# Fitting a minibinder to a sulfurtransferase

The target, a sulfurtransferase from Pseudomonadota: MTGHFAGDVSPQQAWQRLSDTPDAVLLDVRTKAEWVFVGGPDLGGLGRTVVQIEWQTFPGLARNPAFVEDVRARGVATSRPVYVICRSGVRSRAAAEALAEVGYTTHNVADGFEGQLDAAGHRGVGGWRAAGLPWKQT

The starting binder, 76 residues long: SEEDLEDLTEEEVKEKIKKFKRLIDLILSNLDDDQEEAQKAIKEFARVYRQLMFNSDKIPEHVLRRVKRKYHIIMG

The site on the target includes a hydrophobic patch of Ala33, Val36 and Phe37, a loop running from Phe58 to Leu61, and a polar region containing Arg87, Ser88, Arg91 and Arg123. The binder meets it with three helices and the loop after helix 1.

All structures here are models, and every effect on binding is a computed estimate that no experiment has tested. Each candidate makes substitutions in the best design so far and is compared with it.

## Around the target's Phe37

Q: Ile24 in binder helix 1 rests on target Phe37, and Ile74 in helix 3 touches Phe37 and Phe58. With Ile24 to Phe and Ile74 to Val, does the binder hold on more tightly?

A: Seemingly yes, the model says, and both substitutions carry forward. Phe24 stays on Phe37, Val74 touches only Phe58, and binder Arg69 now reaches Phe37 too. Aromatic rings often fit well together, which may help, though the two substitutions cannot be judged separately.

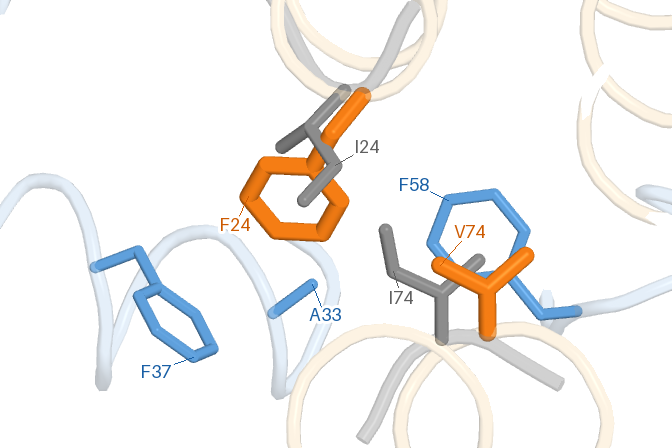
Ile24 to Phe and Ile74 to Val near target Ala33, Phe37 and Phe58, with old side chains gray, new ones orange and target residues blue. Only one of the repeated predictions is pictured each time, with dashes for its possible hydrogen bonds; some don't hold up in repeat predictions, and the text doesn't count them.

Q: Asp33 in the binder's loop forms a salt bridge with target Arg123, and Val74 touches target Phe58. Do Asp33 to Trp and Val74 to Phe hurt binding?

A: Yes, predicted binding suffers badly, and the model cannot place the binder reliably. Tryptophan gives up the salt bridge, and phenylalanine may crowd position 74.

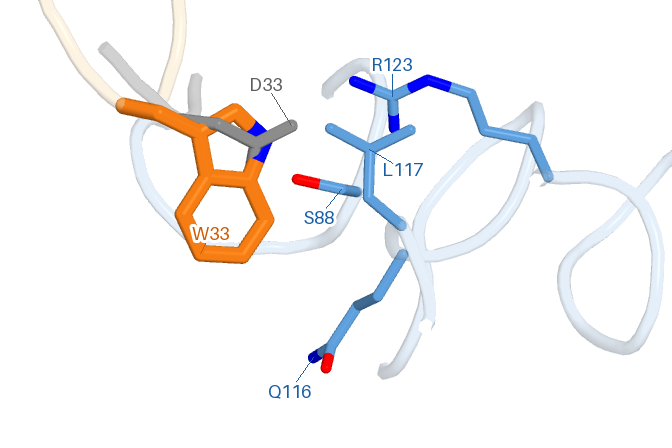
Asp33 to Trp near target Ser88, Leu117 and Arg123.

Q: Phe24 touches target Phe37, while Gln39 in helix 2 hydrogen-bonds to the backbone of target Gly60. Where do Phe24 to Tyr and Gln39 to Asp leave the binder?

A: Far behind the best design so far in predicted binding, with no dependable placement. Aspartate may be too short to reach Gly60, and tyrosine's hydroxyl may lack a partner.

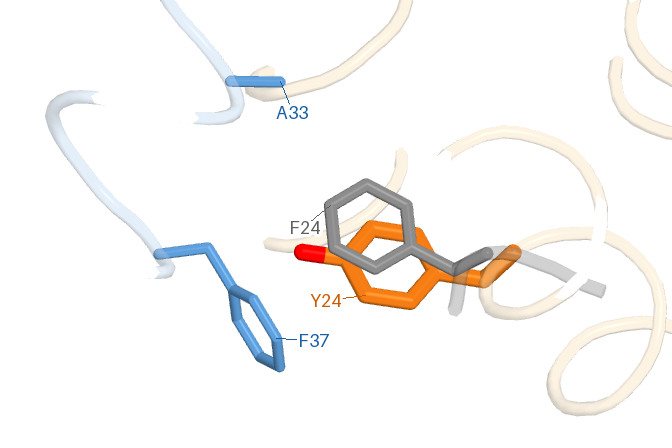
Phe24 to Tyr near target Ala33 and Phe37.

Q: Phe24 and helix 3's Arg69 both lie against target Phe37. Do Phe24 to Ile and Arg69 to Met disrupt association?

A: Yes, modelled association weakens. Ile24 still touches Phe37, but Met69 makes no lasting contact with the target. Thinner coverage of the Phe37 ring is a plausible cause.

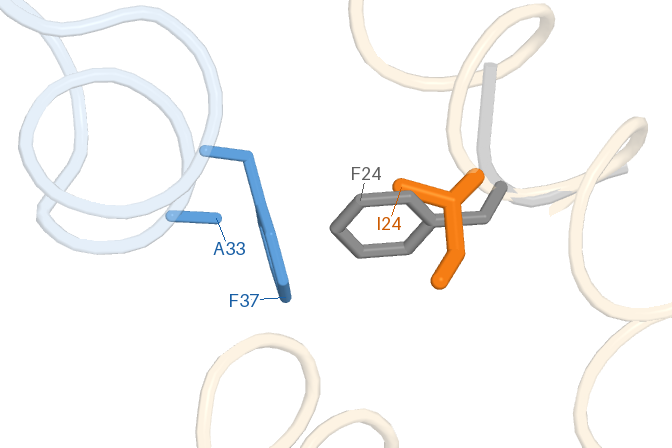
Phe24 to Ile near target Ala33 and Phe37.

Q: In helix 3, Lys70 leans on target Phe37 and Met75 on target Pro59. Do Lys70 to Trp and Met75 to Ala tighten the hold?

A: Seemingly not; the predicted grip loosens sharply, and the binder's position becomes uncertain. Tryptophan may not fit where slender lysine does, and alanine is probably too short to reach Pro59.

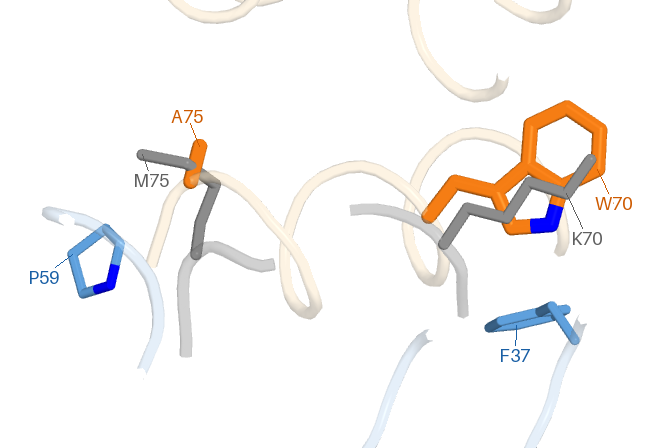
Lys70 to Trp and Met75 to Ala near target Phe37 and Pro59.

## The end of helix 1, the loop and their neighbours

Q: Leu28 touches target Phe58, and its backbone hydrogen-bonds to target Arg87. Leu31 sits among target Glu34, Phe58, Leu61 and Arg91. Do Leu28 to Met and Leu31 to Ile hurt binding?

A: Yes, the predicted damage is large, and no trustworthy arrangement emerges. Both replacements are hydrophobic, so shape probably matters here: methionine is unbranched, and isoleucine branches closer to the backbone than leucine.

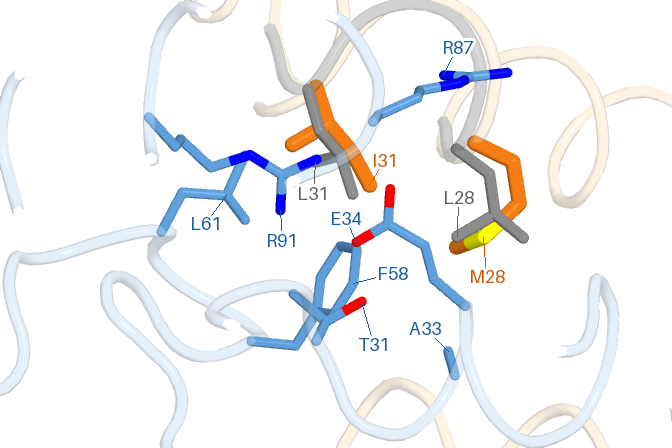
Leu28 to Met and Leu31 to Ile near target Glu34, Phe58, Leu61, Arg87 and Arg91.

Q: Binder Asp32 hydrogen-bonds to the target backbone at Arg87, Ser88 and Arg91 and to Ser88's side chain, and forms a salt bridge with Arg91. Met75 touches target Pro59. Where does a candidate with Asp32 to Ser and Met75 to Val stand?

A: Far behind in the predictions, without a reliable fit. Short, neutral serine is unlikely to replace a carboxylate held in such a network, and valine may fall short of Pro59.

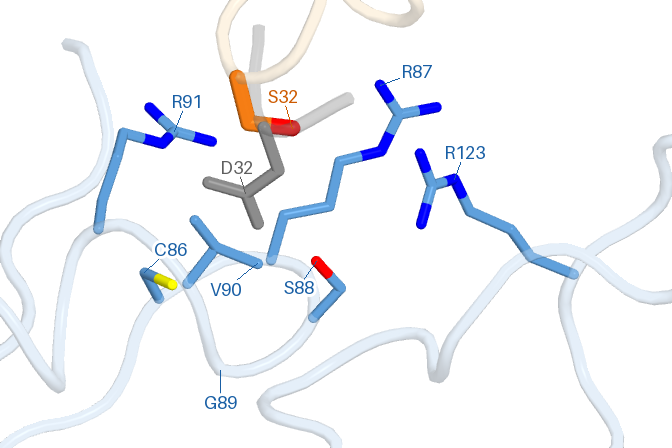
Asp32 to Ser near target Arg87, Ser88, Val90 and Arg91.

Q: Leu31 nestles against target Phe58 and Leu61, and Asp33 pairs with target Arg123. Do Leu31 to His and Asp33 to Trp disrupt association?

A: Yes, computed association is severely disrupted, and the binder has no settled position. Histidine brings polarity to a largely hydrophobic contact, while Trp33 again removes the charge facing Arg123. Either could be responsible.

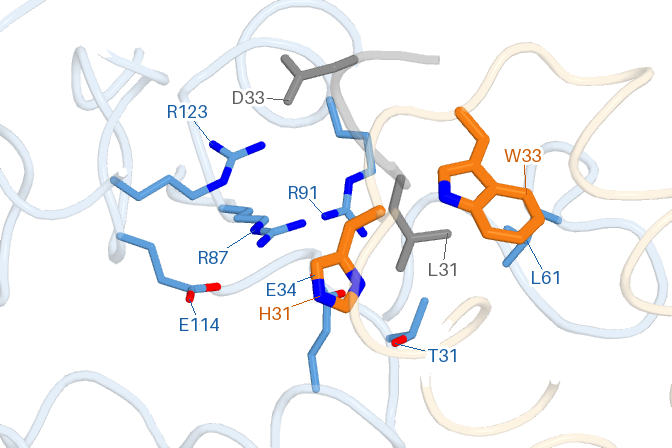
Leu31 to His and Asp33 to Trp near target Glu34, Leu61, Arg91 and Arg123.

Q: Lys70 lies on target Phe37, and Ile73 in helix 3 spans target Lys32, Ala33, Val36 and Phe37. Do Lys70 to Ser and Ile73 to Val give a firmer hold?

A: Seemingly not; the modelled grip is much looser. Ser70 only grazes Phe37, and Val73 keeps just Ala33 and Phe37. The smaller side chains probably leave this patch underfilled.

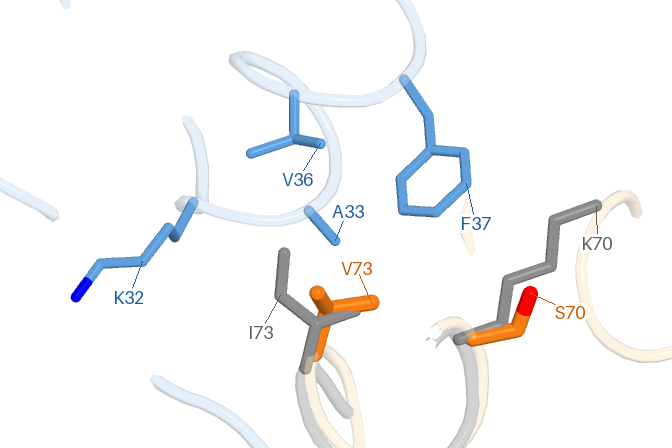
Lys70 to Ser and Ile73 to Val near target Lys32, Ala33, Val36 and Phe37.

Q: Leu28 rests against target Phe58, whereas nearby Asn30 has no regular target partner. Do Leu28 to Asp and Asn30 to Gln hurt binding?

A: Yes, expected binding drops steeply, and the model finds no convincing placement. Burying a charge against Phe58 is the likelier cause, although Gln30 is not tested alone.

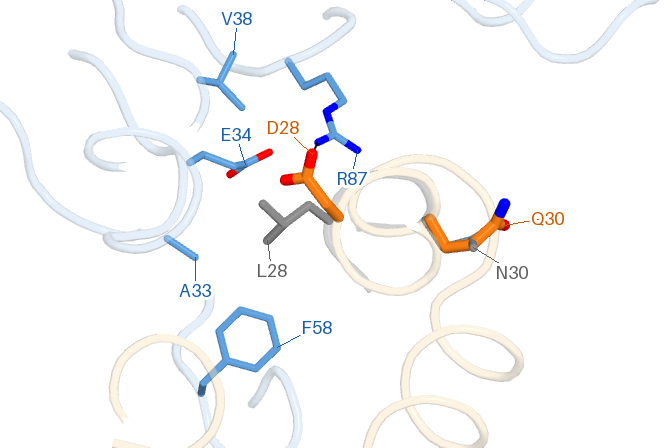
Leu28 to Asp and Asn30 to Gln near target Ala33, Glu34, Phe58 and Arg87.

Q: Leu31 contacts target Glu34, Phe58, Leu61 and Arg91, and Ile73 covers the patch around target Val36. How does a candidate with Leu31 to Phe and Ile73 to Glu rank?

A: Far behind in predicted binding. Phe31 keeps leucine's partners and adds target Thr31, but binder Asp32 loses its hold on target Ser88 and Val90, despite gaining a salt bridge to Arg87. Glu73 loses Val36. The larger ring may displace the loop, and glutamate probably suits the hydrophobic patch poorly.

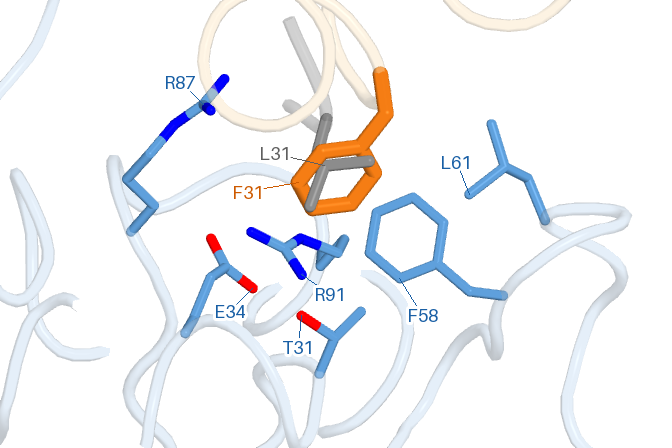
Leu31 to Phe near target Thr31, Glu34, Phe58, Leu61 and Arg91.

## Helix 2 and the flanking contacts

Q: In helix 2, Ala38 just brushes target Leu61, and Gln39 hydrogen-bonds to target Gly60. Do Ala38 to Leu and Gln39 to Trp disrupt association?

A: Yes, predicted association is far weaker, and the binder cannot be positioned with confidence. The added bulk may push helix 2 away from the target's loop.

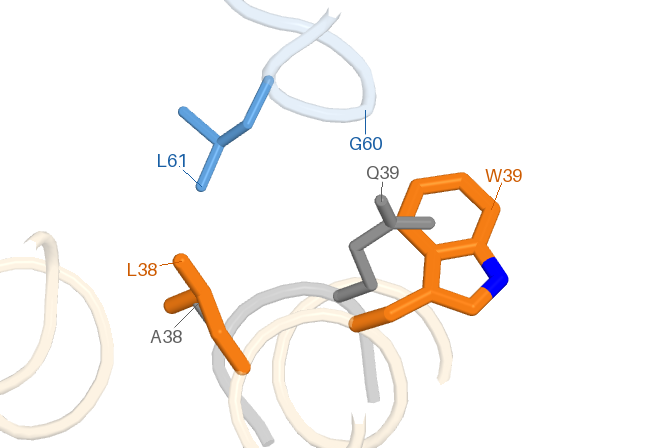
Ala38 to Leu and Gln39 to Trp near target Gly60 and Leu61.

Q: Gln39 bonds to the backbone of target Gly60, and Arg69 touches target Phe37. With Gln39 to Arg and Arg69 to Tyr, does the binder hold on more tightly?

A: Seemingly yes, according to the model, and both substitutions are kept. Arg39 preserves the Gly60 hydrogen bond and also lies along target Leu61, while Tyr69 covers target Val36 as well as Phe37. Each seems to extend an existing contact, so either may contribute.

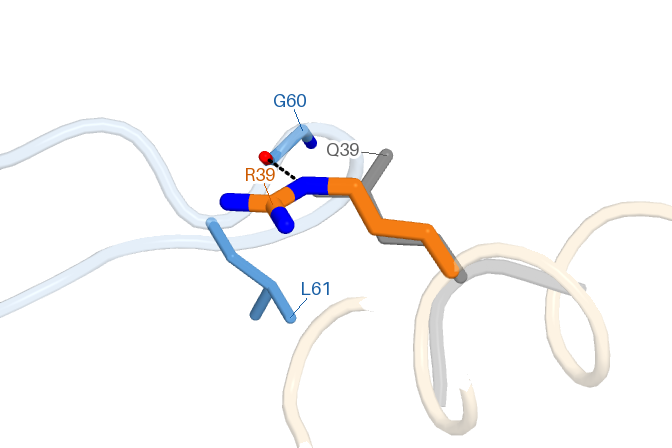
Gln39 to Arg near target Gly60 and Leu61.

Q: The backbone of Ser29, in helix 1, hydrogen-bonds to target Arg123, and Val74 touches target Phe58. Do Ser29 to Pro and Val74 to Leu hurt binding?

A: Yes, computed binding is much worse. Pro29 keeps the hydrogen bond and Leu74 adds target Ala33, but binder Leu28 loses target Phe58, Leu31 loses Arg91, and Asp32 loses its bond to Arg87. Proline may distort the end of the helix, or leucine may shift the fit.

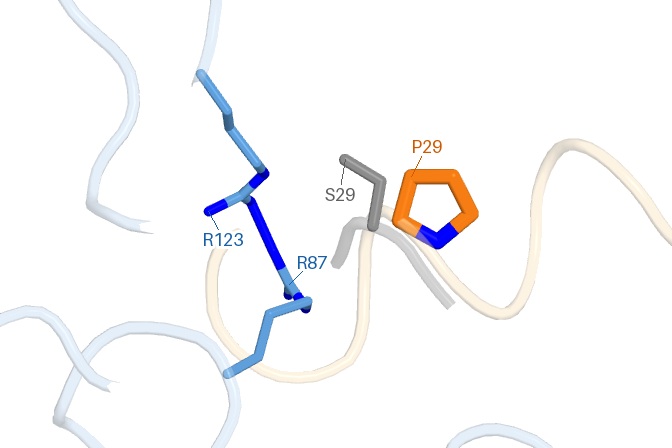
Ser29 to Pro near target Arg87 and Arg123.

Q: Ile42 in helix 2 touches target Phe58 and Leu61, and Tyr69 covers target Val36 and Phe37. Where do Ile42 to Met and Tyr69 to Trp place the binder?

A: About level in predicted binding, so the best design so far stays. Met42 trades Leu61 for target Pro59, and Trp69 keeps tyrosine's partners. Small gains and losses elsewhere may cancel, and both positions appear to tolerate a similar side chain.

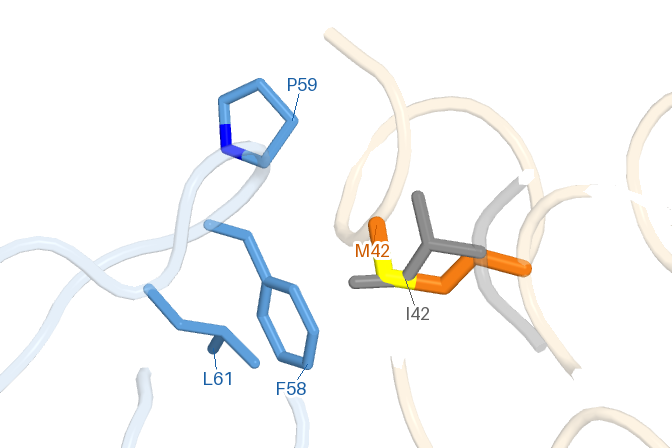
Ile42 to Met near target Phe58, Pro59 and Leu61.

Q: Arg39 engages target Gly60 and Leu61, and Lys70 rests on target Phe37. Do Arg39 to Ile and Lys70 to Ile disrupt association?

A: Yes, modelled association falls greatly. Ile70 still meets Phe37, but Ile39 hardly reaches the target's loop, and its side chain cannot donate a hydrogen bond. That loss is a likely contributor, along with binder Leu28 slipping off target Phe58.

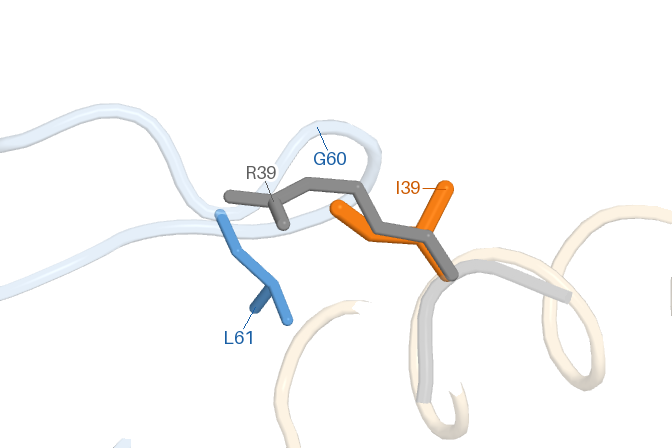
Arg39 to Ile near target Gly60 and Leu61.

Q: Gln35 in helix 2 hydrogen-bonds to target Gln56 and touches Leu61, while Ile73 sits on the target's Val36 patch. Do Gln35 to Asp and Ile73 to Leu strengthen the hold?

A: Seemingly not; the predicted grip slackens considerably. Asp35 makes only glancing contact with Gln56 and Leu61, and Leu73 loses Val36. Reach may matter at the first position and branching at the second.

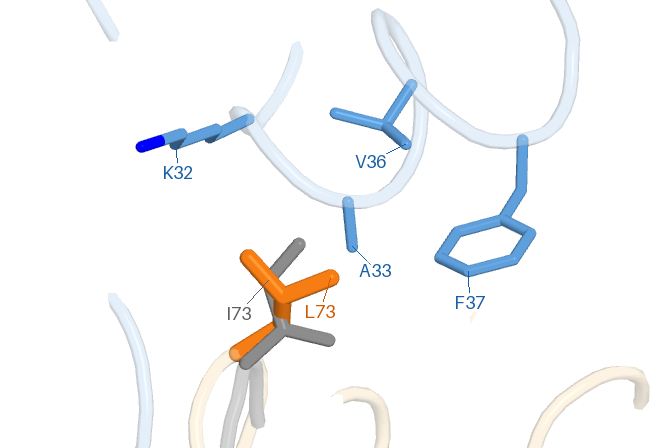
Ile73 to Leu near target Lys32, Ala33, Val36 and Phe37.

Q: Phe24 and Tyr69 both set their rings against target Phe37. Do Phe24 to Lys and Tyr69 to Asn hurt binding?

A: Yes, expected binding is far poorer. Lys24 still touches Phe37, but Asn69 has no stable target contact. Replacing both rings with polar side chains probably leaves the hydrophobic patch poorly covered.

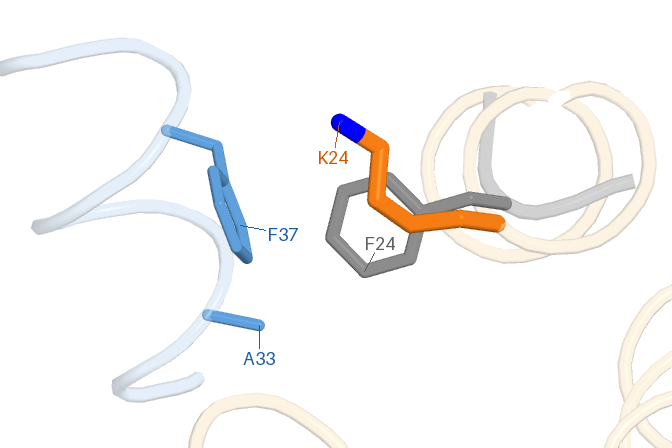
Phe24 to Lys near target Ala33 and Phe37.

Q: Ser29 bonds to target Arg123 through its backbone, and Val74 touches target Phe58. Where does a candidate with Ser29 to Asp and Val74 to Ile stand?

A: Ahead in predicted binding, and both substitutions are kept. Asp29 retains the backbone bond and adds salt bridges to target Arg87 and Arg123. Ile74, the starting residue, touches Phe58 as valine does. The new charge pairing is the likelier explanation, though it is not tested alone.

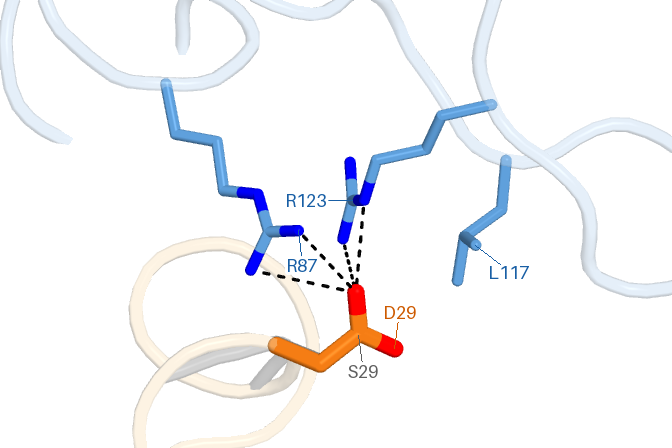
Ser29 to Asp near target Arg87, Leu117 and Arg123.

## What this target wants

That last candidate is the best overall: SEEDLEDLTEEEVKEKIKKFKRLFDLILDNLDDDQEEARKAIKEFARVYRQLMFNSDKIPEHVLRRVKYKYHIIMG

It differs from the start by Ile24 to Phe, Ser29 to Asp, Gln39 to Arg and Arg69 to Tyr. Its interface is modelled with confidence, and its predicted binding is far better than the starting binder's.

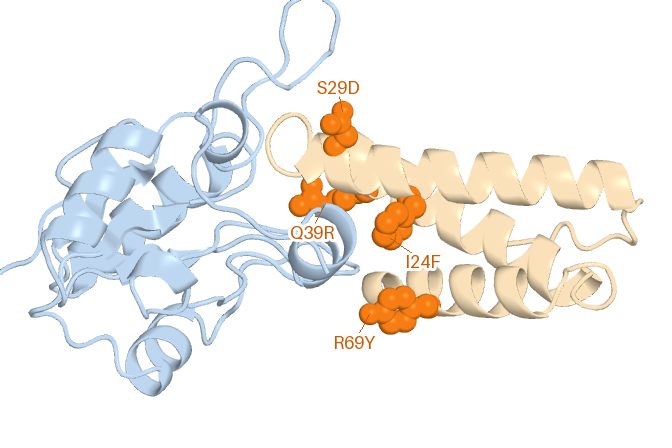
The final complex, with the target pale blue, the binder pale orange and side chains that differ from the start as orange spheres.

Because the substitutions come in pairs, the lessons for single positions are inferences. Facing the target's Arg87, Arg91 and Arg123, the predictions favor aspartates at binder positions 29, 32 and 33, with Asp32 also bonding into the target's Ser88 loop.

Around target Val36 and Phe37, they favor phenylalanine at binder position 24, a large aromatic at 69, lysine at 70 and isoleucine at 73. Along target Phe58 to Leu61, they favor leucines at binder positions 28 and 31, isoleucine or methionine at 42, isoleucine or valine at 74, and methionine at 75, with Ile27 left in place. Long hydrogen-bond donors suit helix 2: Gln35 for target Gln56 and Arg39 for target Gly60.

The predictions argue against removing the binder loop's negative charges, putting acidic residues on the hydrophobic patches, shortening the side chains that reach the target, crowding positions 38 and 39, or placing proline at 29. Even conservative swaps at 28, 31 and 73 appear only in candidates predicted to bind much worse.